# Editing a nanobody against a Fictibacillus DUF2203 protein

A tyrosine sits among phenylalanines and glutamates on the helical surface of our target, a DUF2203 family protein from Fictibacillus. The binder is a nanobody, numbered sequentially rather than by an antibody scheme. Every structure and every conclusion about binding here is computed, not measured.

Target sequence: MKVFTLEEANQLLPVISRELETLENIQYLFEKDYEEFQGMQLYLTEDDAEYWEEHFRVMEMQAEHCIHNILSFGVLFEDLEAAVIRFPAIFNGKEGFFRWTPDEPTVMSYLENSKETEECVSLIN

Starting nanobody: DVQLQESGGGLVQAGGSLRLSCAASGSISFPMYIGWWRQAPGKEREFVARIRSGIIKDLADSVKGRFTISIDSAENTLALQMNRLKPEDTAVYYCFAKRFFEYWGQGTQVTVSS

The two are predicted to dock like this:
Amino acid sequence: MKVFTLEEANQLLPVISRELETLENIQYLFEKDYEEFQGMQLYLTEDDAEYWEEHFRVMEMQAEHCIHNILSFGVLFEDLEAAVIRFPAIFNGKEGFFRWTPDEPTVMSYLENSKETEECVSLIN
Amino acid sequence: DVQLQESGGGLVQAGGSLRLSCAASGSISFPMYIGWWRQAPGKEREFVARIRSGIIKDLADSVKGRFTISIDSAENTLALQMNRLKPEDTAVYYCFAKRFFEYWGQGTQVTVSS
Repeated sequence: MKVFTLEEANQLLPVISRELETLENIQYLFEKDYEEFQGMQLYLTEDDAEYWEEHFRVMEMQAEHCIHNILSFGVLFEDLEAAVIRFPAIFNGKEGFFRWTPDEPTVMSYLENSKETEECVSLIN
Repeated sequence: DVQLQESGGGLVQAGGSLRLSCAASGSISFPMYIGWWRQAPGKEREFVARIRSGIIKDLADSVKGRFTISIDSAENTLALQMNRLKPEDTAVYYCFAKRFFEYWGQGTQVTVSS
């Protein structure tokens, strides 16, 4: 498992953000097409349903590529849907994670690994 | 956020029946896939049954003829009717749902005694 410094984590944020934006766009298009599919669900044959499944599978493959790219940096998803990212880290001699979401300009919090309940430590004065 | 909650697990003698239920909270509606997987101790999680696109039912060969999957539209719950249970059906049973994202329940234990 890779261990990040705060500087290393912050240096990855632009590329992670770009992948997350691509993933969000894929999700948006998926949901639009899915609404059309739902509107036809009572009238679908099994062949039609399999056609739609293949259509969605292609979009899911594109999303999986984005997710794989993010994971390849050695980061973890705390919550994929909410885009909450964890960077394995050691801070003040304790094992834990830096925690970041795309609406934050930099990594601003740390979660100590030994605590089950969230106990965030601010990294900003 | 979507939460899946299983119920109906327990201890039953071989040849008996159990009915599992799964309720969803949150915003998942009309999932592309909804179903059941199970995991016995020391084994990989394995497919049991699913409904695809709300209409196509698939069952694992090991449970065909014994298990029935359905959606109770009145209760908006997924159900798994398990009949003629065998000791080899002993496992933790997980509810699974997917639209764009995958959601898993925490599992319910089914134990079939000989």

In the starting model, the nanobody's M32, in CDR1, lies against target Y34, F37 and F56. From CDR3, F100 settles among target L23, I26, Q27, F30 and A63, while F101 and Y103 reach target E81. Nanobody R52 (CDR2), K98 and R99 (both CDR3) form salt bridges with target E53, E60 and E31, respectively.

All edits are to the nanobody. Each mutant is made from and compared with the template, the best design so far.

## F30->E, S53->R and I55->L

Judged against the template, these edits confer greatly diminished predicted binding. Nanobody F30 normally leans on target Q38, S53 lies against target F37, and I55 grazes target L44. The mutant has no reliable pose, so we cannot tell whether either new charge is responsible.

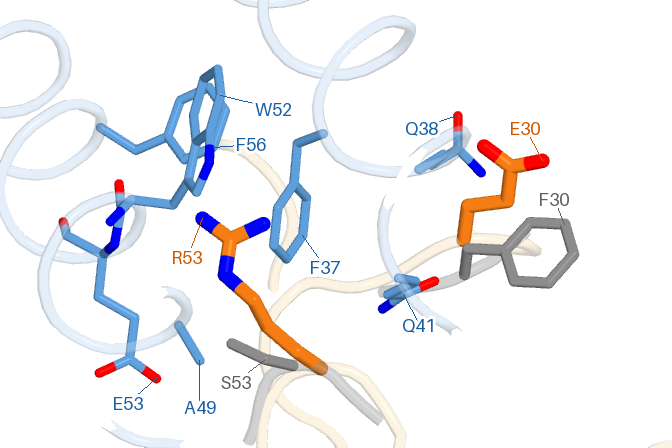
S53->R and F30->E overlaid on the earlier pose near target F37, Q38 and E53, with old side chains gray, new ones orange and target residues blue. The close-ups each come from a single predicted structure, whose polar contacts are dashed; some don't hold up in repeat predictions, and the text doesn't count them.

## S29->T, R52->K and K98->H

With these edits in place, predicted binding falls steeply. S29, in CDR1, only brushes target Q38, but the other two residues make salt bridges. Lysine has less reach than arginine and histidine is mostly neutral, so both pairings may suffer, though the model is too uncertain to show it.

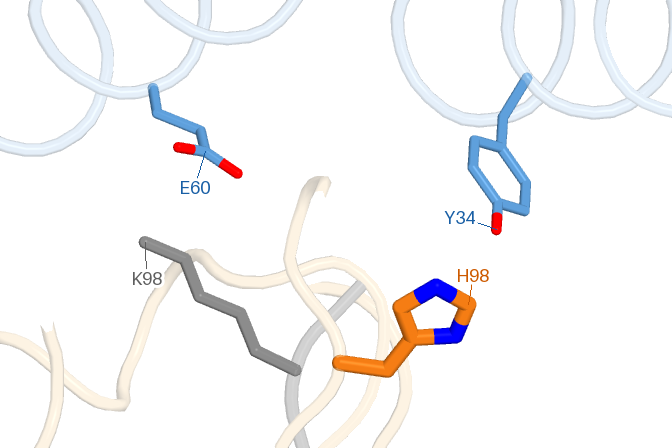
K98->H with target Y34 and E60.

## M32->Y, K98->R and E102->D

The bottom line here is improved predicted binding, and this mutant becomes the template. Y32 keeps methionine's contacts, extends to target F30 and E53, and hydrogen-bonds to target E60. A ring with a polar tip plausibly suits this border between aromatic and acidic surface.

R98 gives up the salt bridge and rests against target E60 and R57, despite the latter's like charge. Position 102, in CDR3, makes no lasting contact either way. Tyrosine is the tempting explanation, but the three edits share the credit.

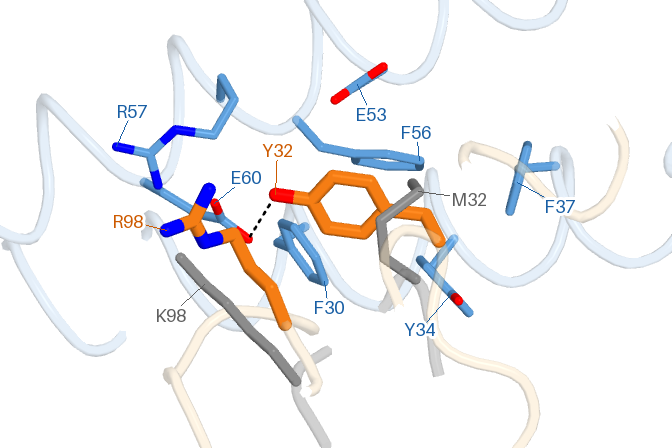
M32->Y and K98->R with target Y34, F37, F56, R57 and E60.

## I28->T

This mutant's predicted affinity rises far above the template's, so the edit is carried forward. Neither residue at this CDR1 position holds a contact with the target, although neighboring S29 now rests on target Y34. Threonine may favor a better loop conformation, but the contacts hardly explain so large a gain.

In this new template, nanobody R52 pairs with both target E50 and E53, I55 lies against target L44 and A49, and I56 against target A49 and E50.

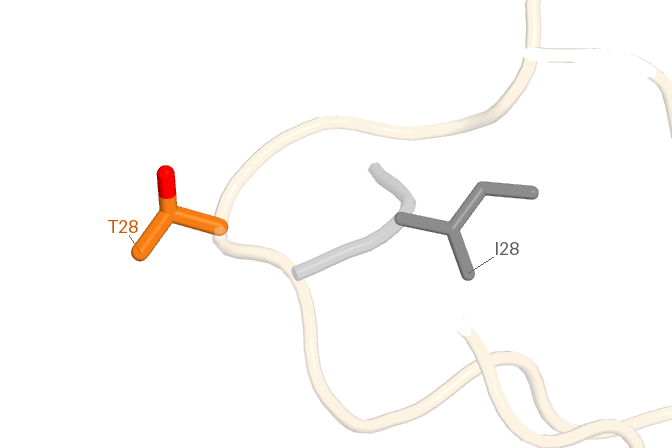
I28->T, with the old binder overlaid on the new pose and no target residue near enough to draw.

## S53->Y, R98->L and F101->L

Modelled binding after these edits is much reduced, and no dependable pose emerges. The template's S53 fits against target F37 and hydrogen-bonds to the backbone of target A49, where tyrosine may be too bulky. The leucines also remove R98's charge and the F101 ring that covers target L80 and E81.

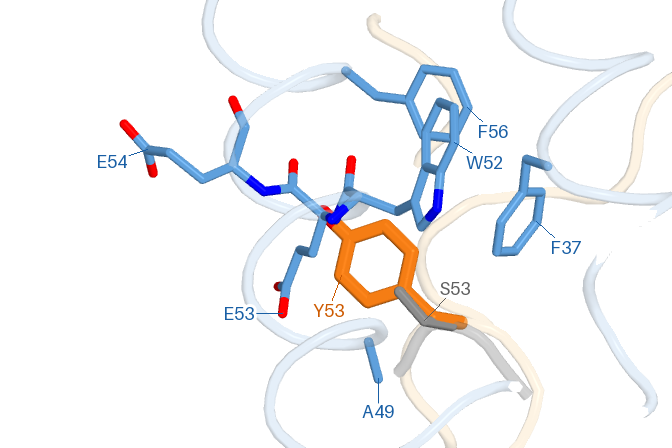
S53->Y overlaid on the earlier pose near target F37, A49 and W52.

## F30->I, R98->Y and F100->L

Against the template, this set confers much weaker predicted binding. Nanobody I30 keeps the backbone hydrogen bond to target Y34, while Y98 touches target E60 but no longer R57. L100 stays near target F30 and A63 and picks up M59, but loses L23, I26 and the backbone hydrogen bond to E60. Leucine seems too short for this hydrophobic pocket, though it is not tested alone.

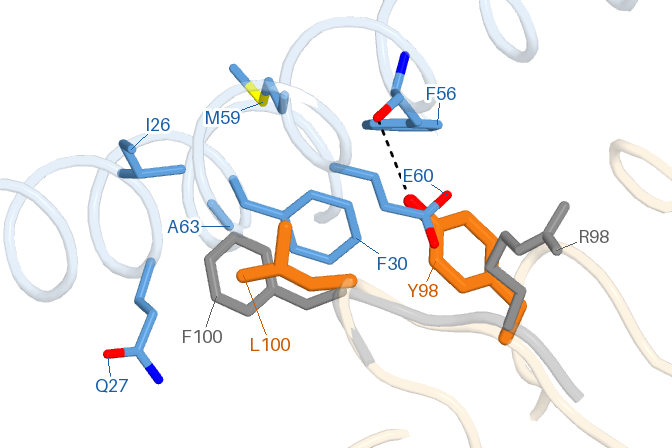
F100->L and R98->Y with target I26, F30, M59, E60 and A63.

## Y32->P, S53->T and I56->T

With these three in place, computed binding drops sharply. Of tyrosine's broad footprint, P32 retains only a contact with target Y34, and the backbone hydrogen bond is gone. T53 loses its hydrogen bond to target A49, and T56 leaves target A49 and E50. CDR1 and CDR2 both appear to loosen.

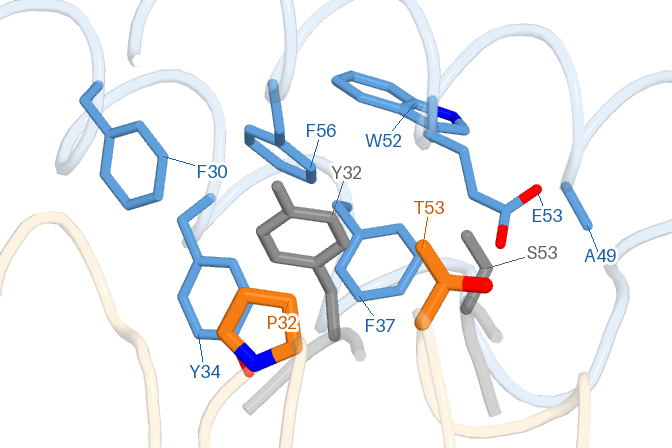
Y32->P and S53->T with target Y34, F37, A49 and F56.

## R52->K, I55->L and R99->Y

The upshot is far poorer predicted binding, with no trustworthy pose. Lysine may not span target E50 and E53 as R52 does, and leucine reshapes the contact with target L44. Tyrosine could lie against target F30 and Y34, as R99 does, but cannot replace its salt bridge to E31.

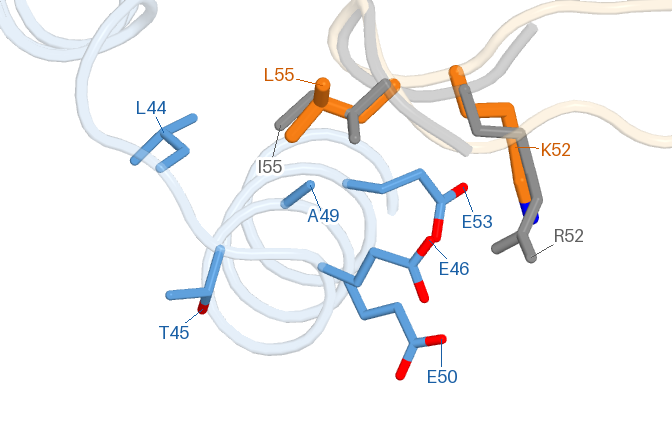
I55->L and R52->K with target L44, A49, E50 and E53.

## Y32->W, R98->W and F100->L

Predicted affinity sinks far below the template's. Two bulky indoles replace residues that both touch target E60, while the pocket-filling F100 shrinks. Crowding is plausible, but the mutant cannot be placed well enough to check.

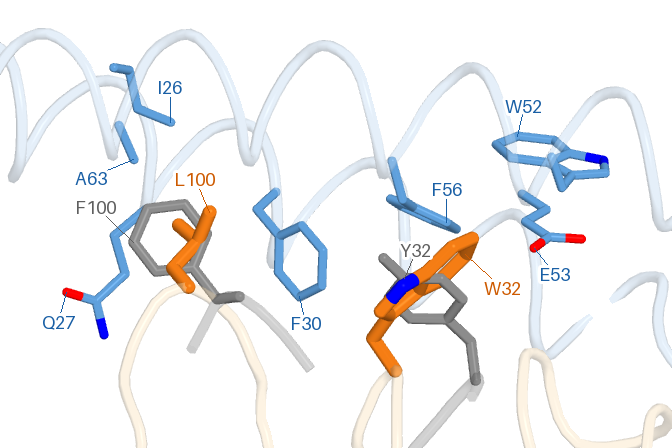
Y32->W and F100->L with target I26, F30, F56 and A63.

## I56->L, F100->E and F101->V

Binding after these edits is predicted to be much weaker, and the pose is unresolved. Burying glutamate in F100's largely nonpolar pocket should be costly. Valine also offers target L80 less surface, and leucine alters the fit against target A49.

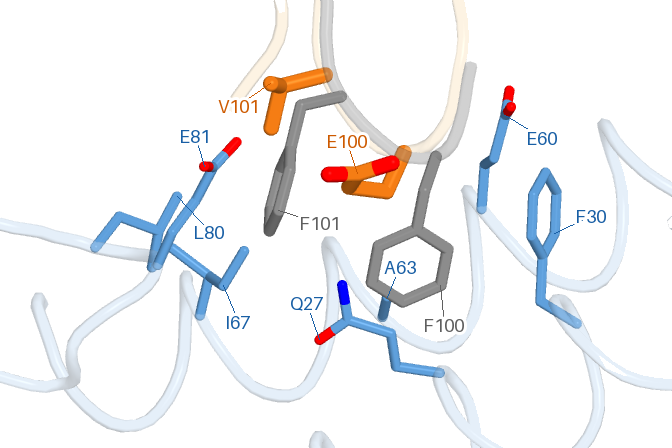
F100->E and F101->V overlaid on the earlier pose near target F30, A63, L80 and E81.

## Y32->R

Judged against the template, this edit confers greatly diminished predicted binding. That is instructive, because R32 still touches target Y34, F37 and F56 and forms salt bridges with target E53 and E60. Meanwhile, nanobody R52 loses its bridge to E53, R98 leaves target R57, and S29 leaves target Y34. I suspect the new arginine competes with R52, and that its charge cannot make up for the ring's fit.

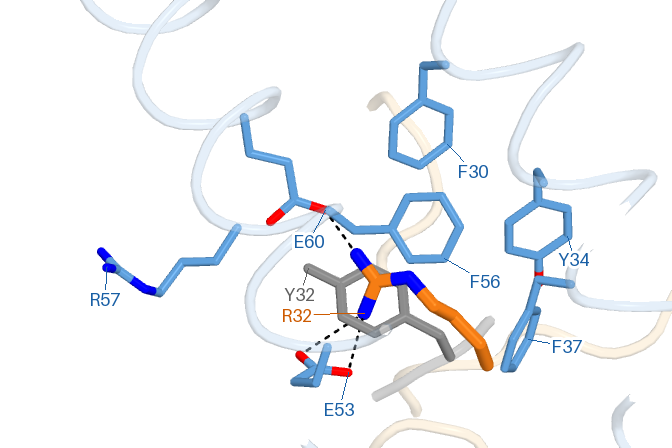
Y32->R with target Y34, F37, E53, F56 and E60.

## I56->V

With valine in place, predicted binding falls. The side chain, one carbon smaller, touches target E46 instead of A49 and E50. Isoleucine's extra reach apparently helps seat CDR2 on this helix.

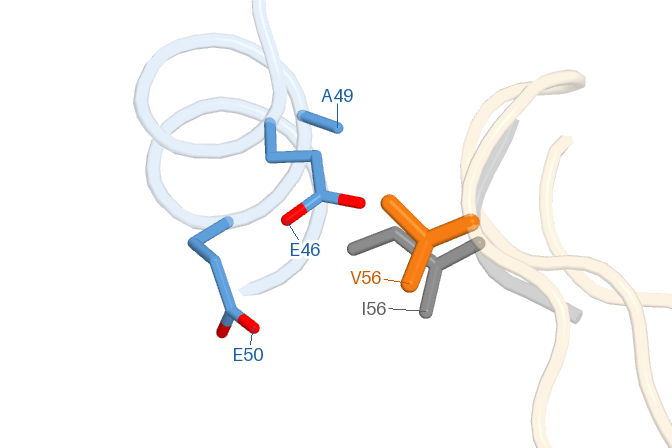
I56->V with target E46, A49 and E50.

## S53->W, I55->L and R99->Q

The bottom line is much poorer predicted binding. W53 spreads over target Y34, F37, E53 and F56, and nanobody Y32 loses its hold on the last three, which suggests the rings compete for one surface. L55 only skims target Q41 and A49, and neutral Q99 keeps none of arginine's contacts, including the bridge to target E31.

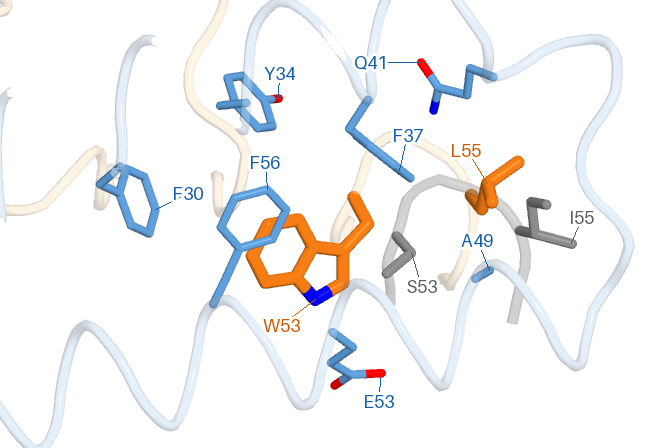
S53->W and I55->L with target Y34, F37, Q41, A49 and F56.

## R52->T, I55->R and F100->V

This mutant's computed affinity lands far below the template's, and the nanobody shifts on the target. T52 has no steady partner, R55 pairs with target E31, and V100 leaves the pocket for target F37, W52 and F56. Y32 also loses its backbone hydrogen bond to target Y34. Removing the salt bridges and the pocket ring together probably unseats the original arrangement.

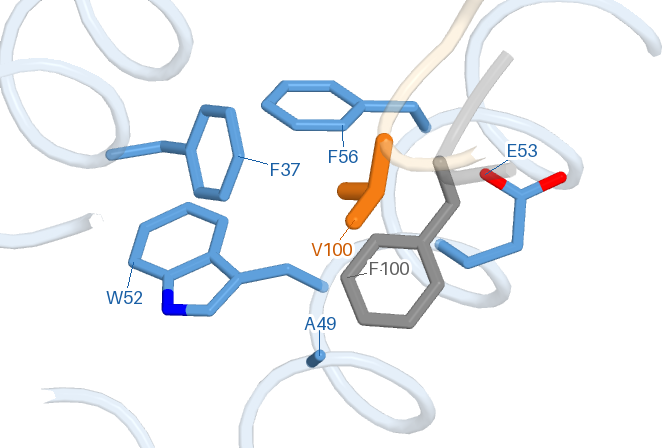
F100->V near target F37, W52 and F56, with the old binder overlaid on the new pose.

## Y32->L, R52->N and Y103->K

Predicted binding after these edits is greatly reduced, with no convincing pose. Leucine lacks Y32's ring and hydroxyl, and asparagine lacks R52's charge. Lysine might in principle pair with target E81 in place of Y103's hydrogen bond, but it does not rescue this combination.

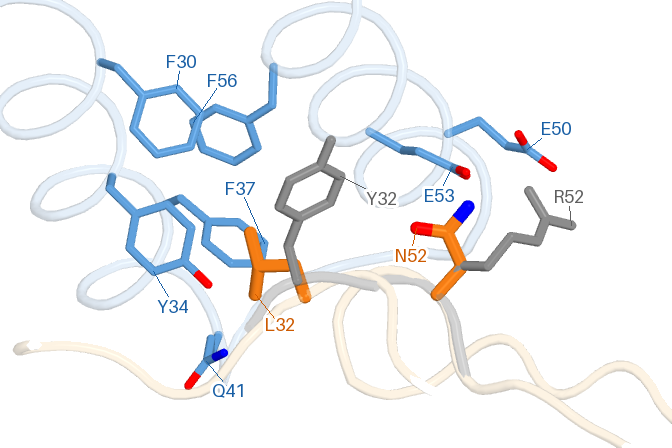
Y32->L and R52->N overlaid on the earlier pose near target Y34, E50, E53 and F56.

## P31->T, Y32->M and F101->L

Relative to the template, this trio confers much weaker modelled binding. P31 hardly reaches target Y34, but may stiffen CDR1. The other edits remove rings that face target F56 and L80. Methionine has a well-defined pose in the starting design, so it seems unlikely to explain by itself why this mutant has none.

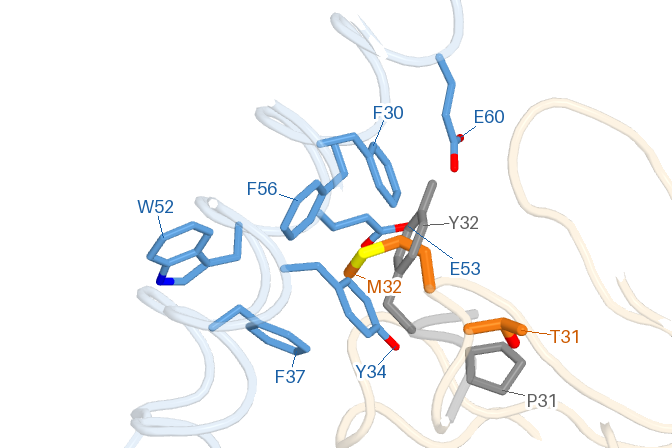
Y32->M and P31->T with target Y34, F37, F56 and E60.

## Y32->F, R98->F and Y103->T

With these edits, predicted binding falls a long way, and the placement is uncertain. Phenylalanine keeps the ring at 32 but lacks the hydroxyl for target E60. F98 removes a charge near that same glutamate, and T103 is probably too short to reach target E81. Their effects cannot be separated.

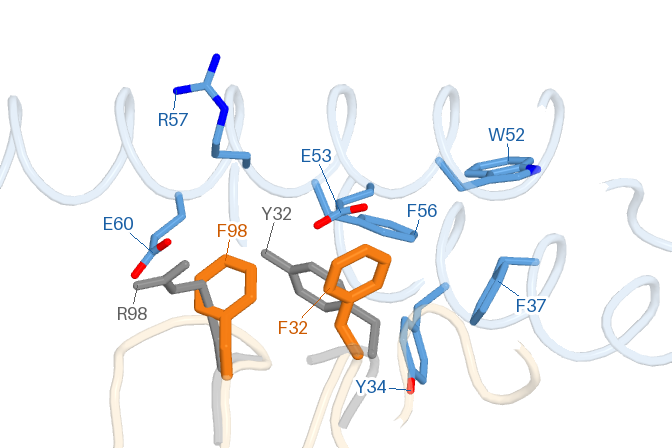
Y32->F and R98->F with target Y34, F56, R57 and E60.

## P31->Y, Y33->N and F101->W

The net result is far poorer predicted binding. Y31, like proline, only grazes target Y34. N33 gains a hydrogen bond to target E53, and W101 adds target Q27 to L80 and E81. Nanobody S29 and R98 lose touch with target Y34 and R57, respectively, but these small losses do not readily explain the drop.

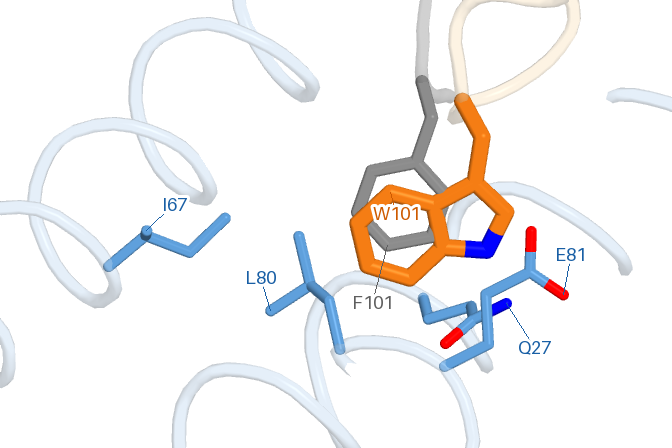
F101->W with target Q27, I67, L80 and E81.

## I55->G

Predicted affinity sinks far below the template's, and no credible pose remains. Glycine removes the side chain that covers target L44 and A49 and makes CDR2 more flexible. Either effect could matter, and since the edit stands alone, this peripheral position appears important.

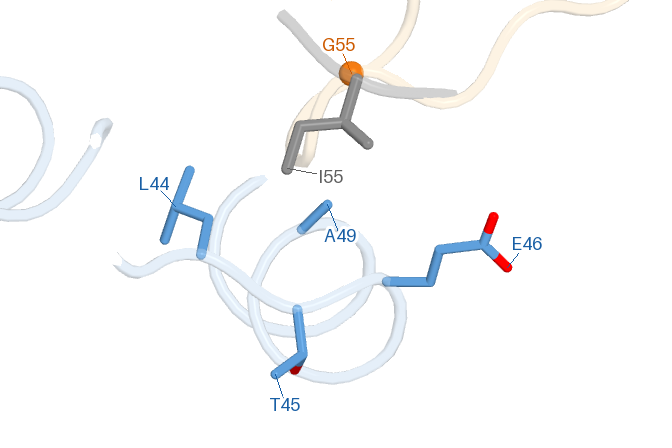
I55->G overlaid on the earlier pose near target L44, T45, E46 and A49.

## The resulting design

The best design carries I28->T, M32->Y, K98->R and E102->D. Its interface is confidently modelled, and its predicted binding is far better than that of the starting nanobody.

Final nanobody: DVQLQESGGGLVQAGGSLRLSCAASGSTSFPYYIGWWRQAPGKEREFVARIRSGIIKDLADSVKGRFTISIDSAENTLALQMNRLKPEDTAVYYCFARRFFDYWGQGTQVTVSS

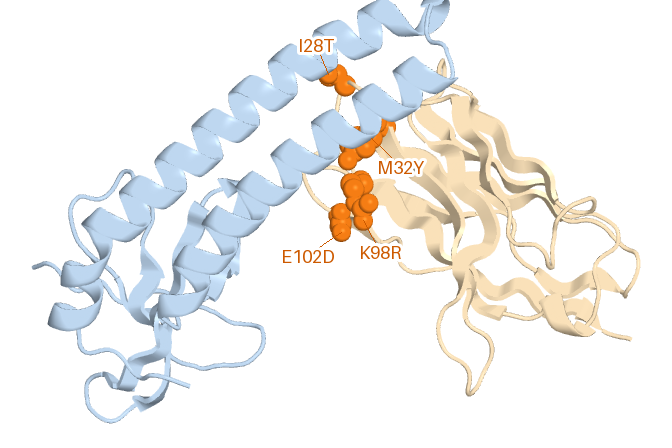
The final complex, with the target pale blue, the binder pale orange and the side chains that differ from the start as orange spheres.

## What this target wants

The predictions favor tyrosine at nanobody position 32, with its ring against target Y34, F37 and F56 and a hydrogen bond to E60. In CDR2 they favor isoleucines at 55 and 56, covering target L44, A49 and E50. Threonine is preferred to isoleucine at 28, although it makes no steady contact. Single edits support these preferences most directly.

The rest comes from combined edits and is less certain. The models favor phenylalanine at 100 for the pocket by target L23, I26 and F30, and F101 and Y103 beside target L80 and E81. They favor arginines at 52 and 99 to meet target E50, E53 and E31, R98 beside target E60, and a small serine at 53.

They argue against trimming the hydrophobic side chains, putting charge in the F100 pocket, crowding Y32 with bulk at 53, or trading its ring for arginine. Even on this acidic surface, new salt bridges need not improve predicted binding when they disturb contacts already in place.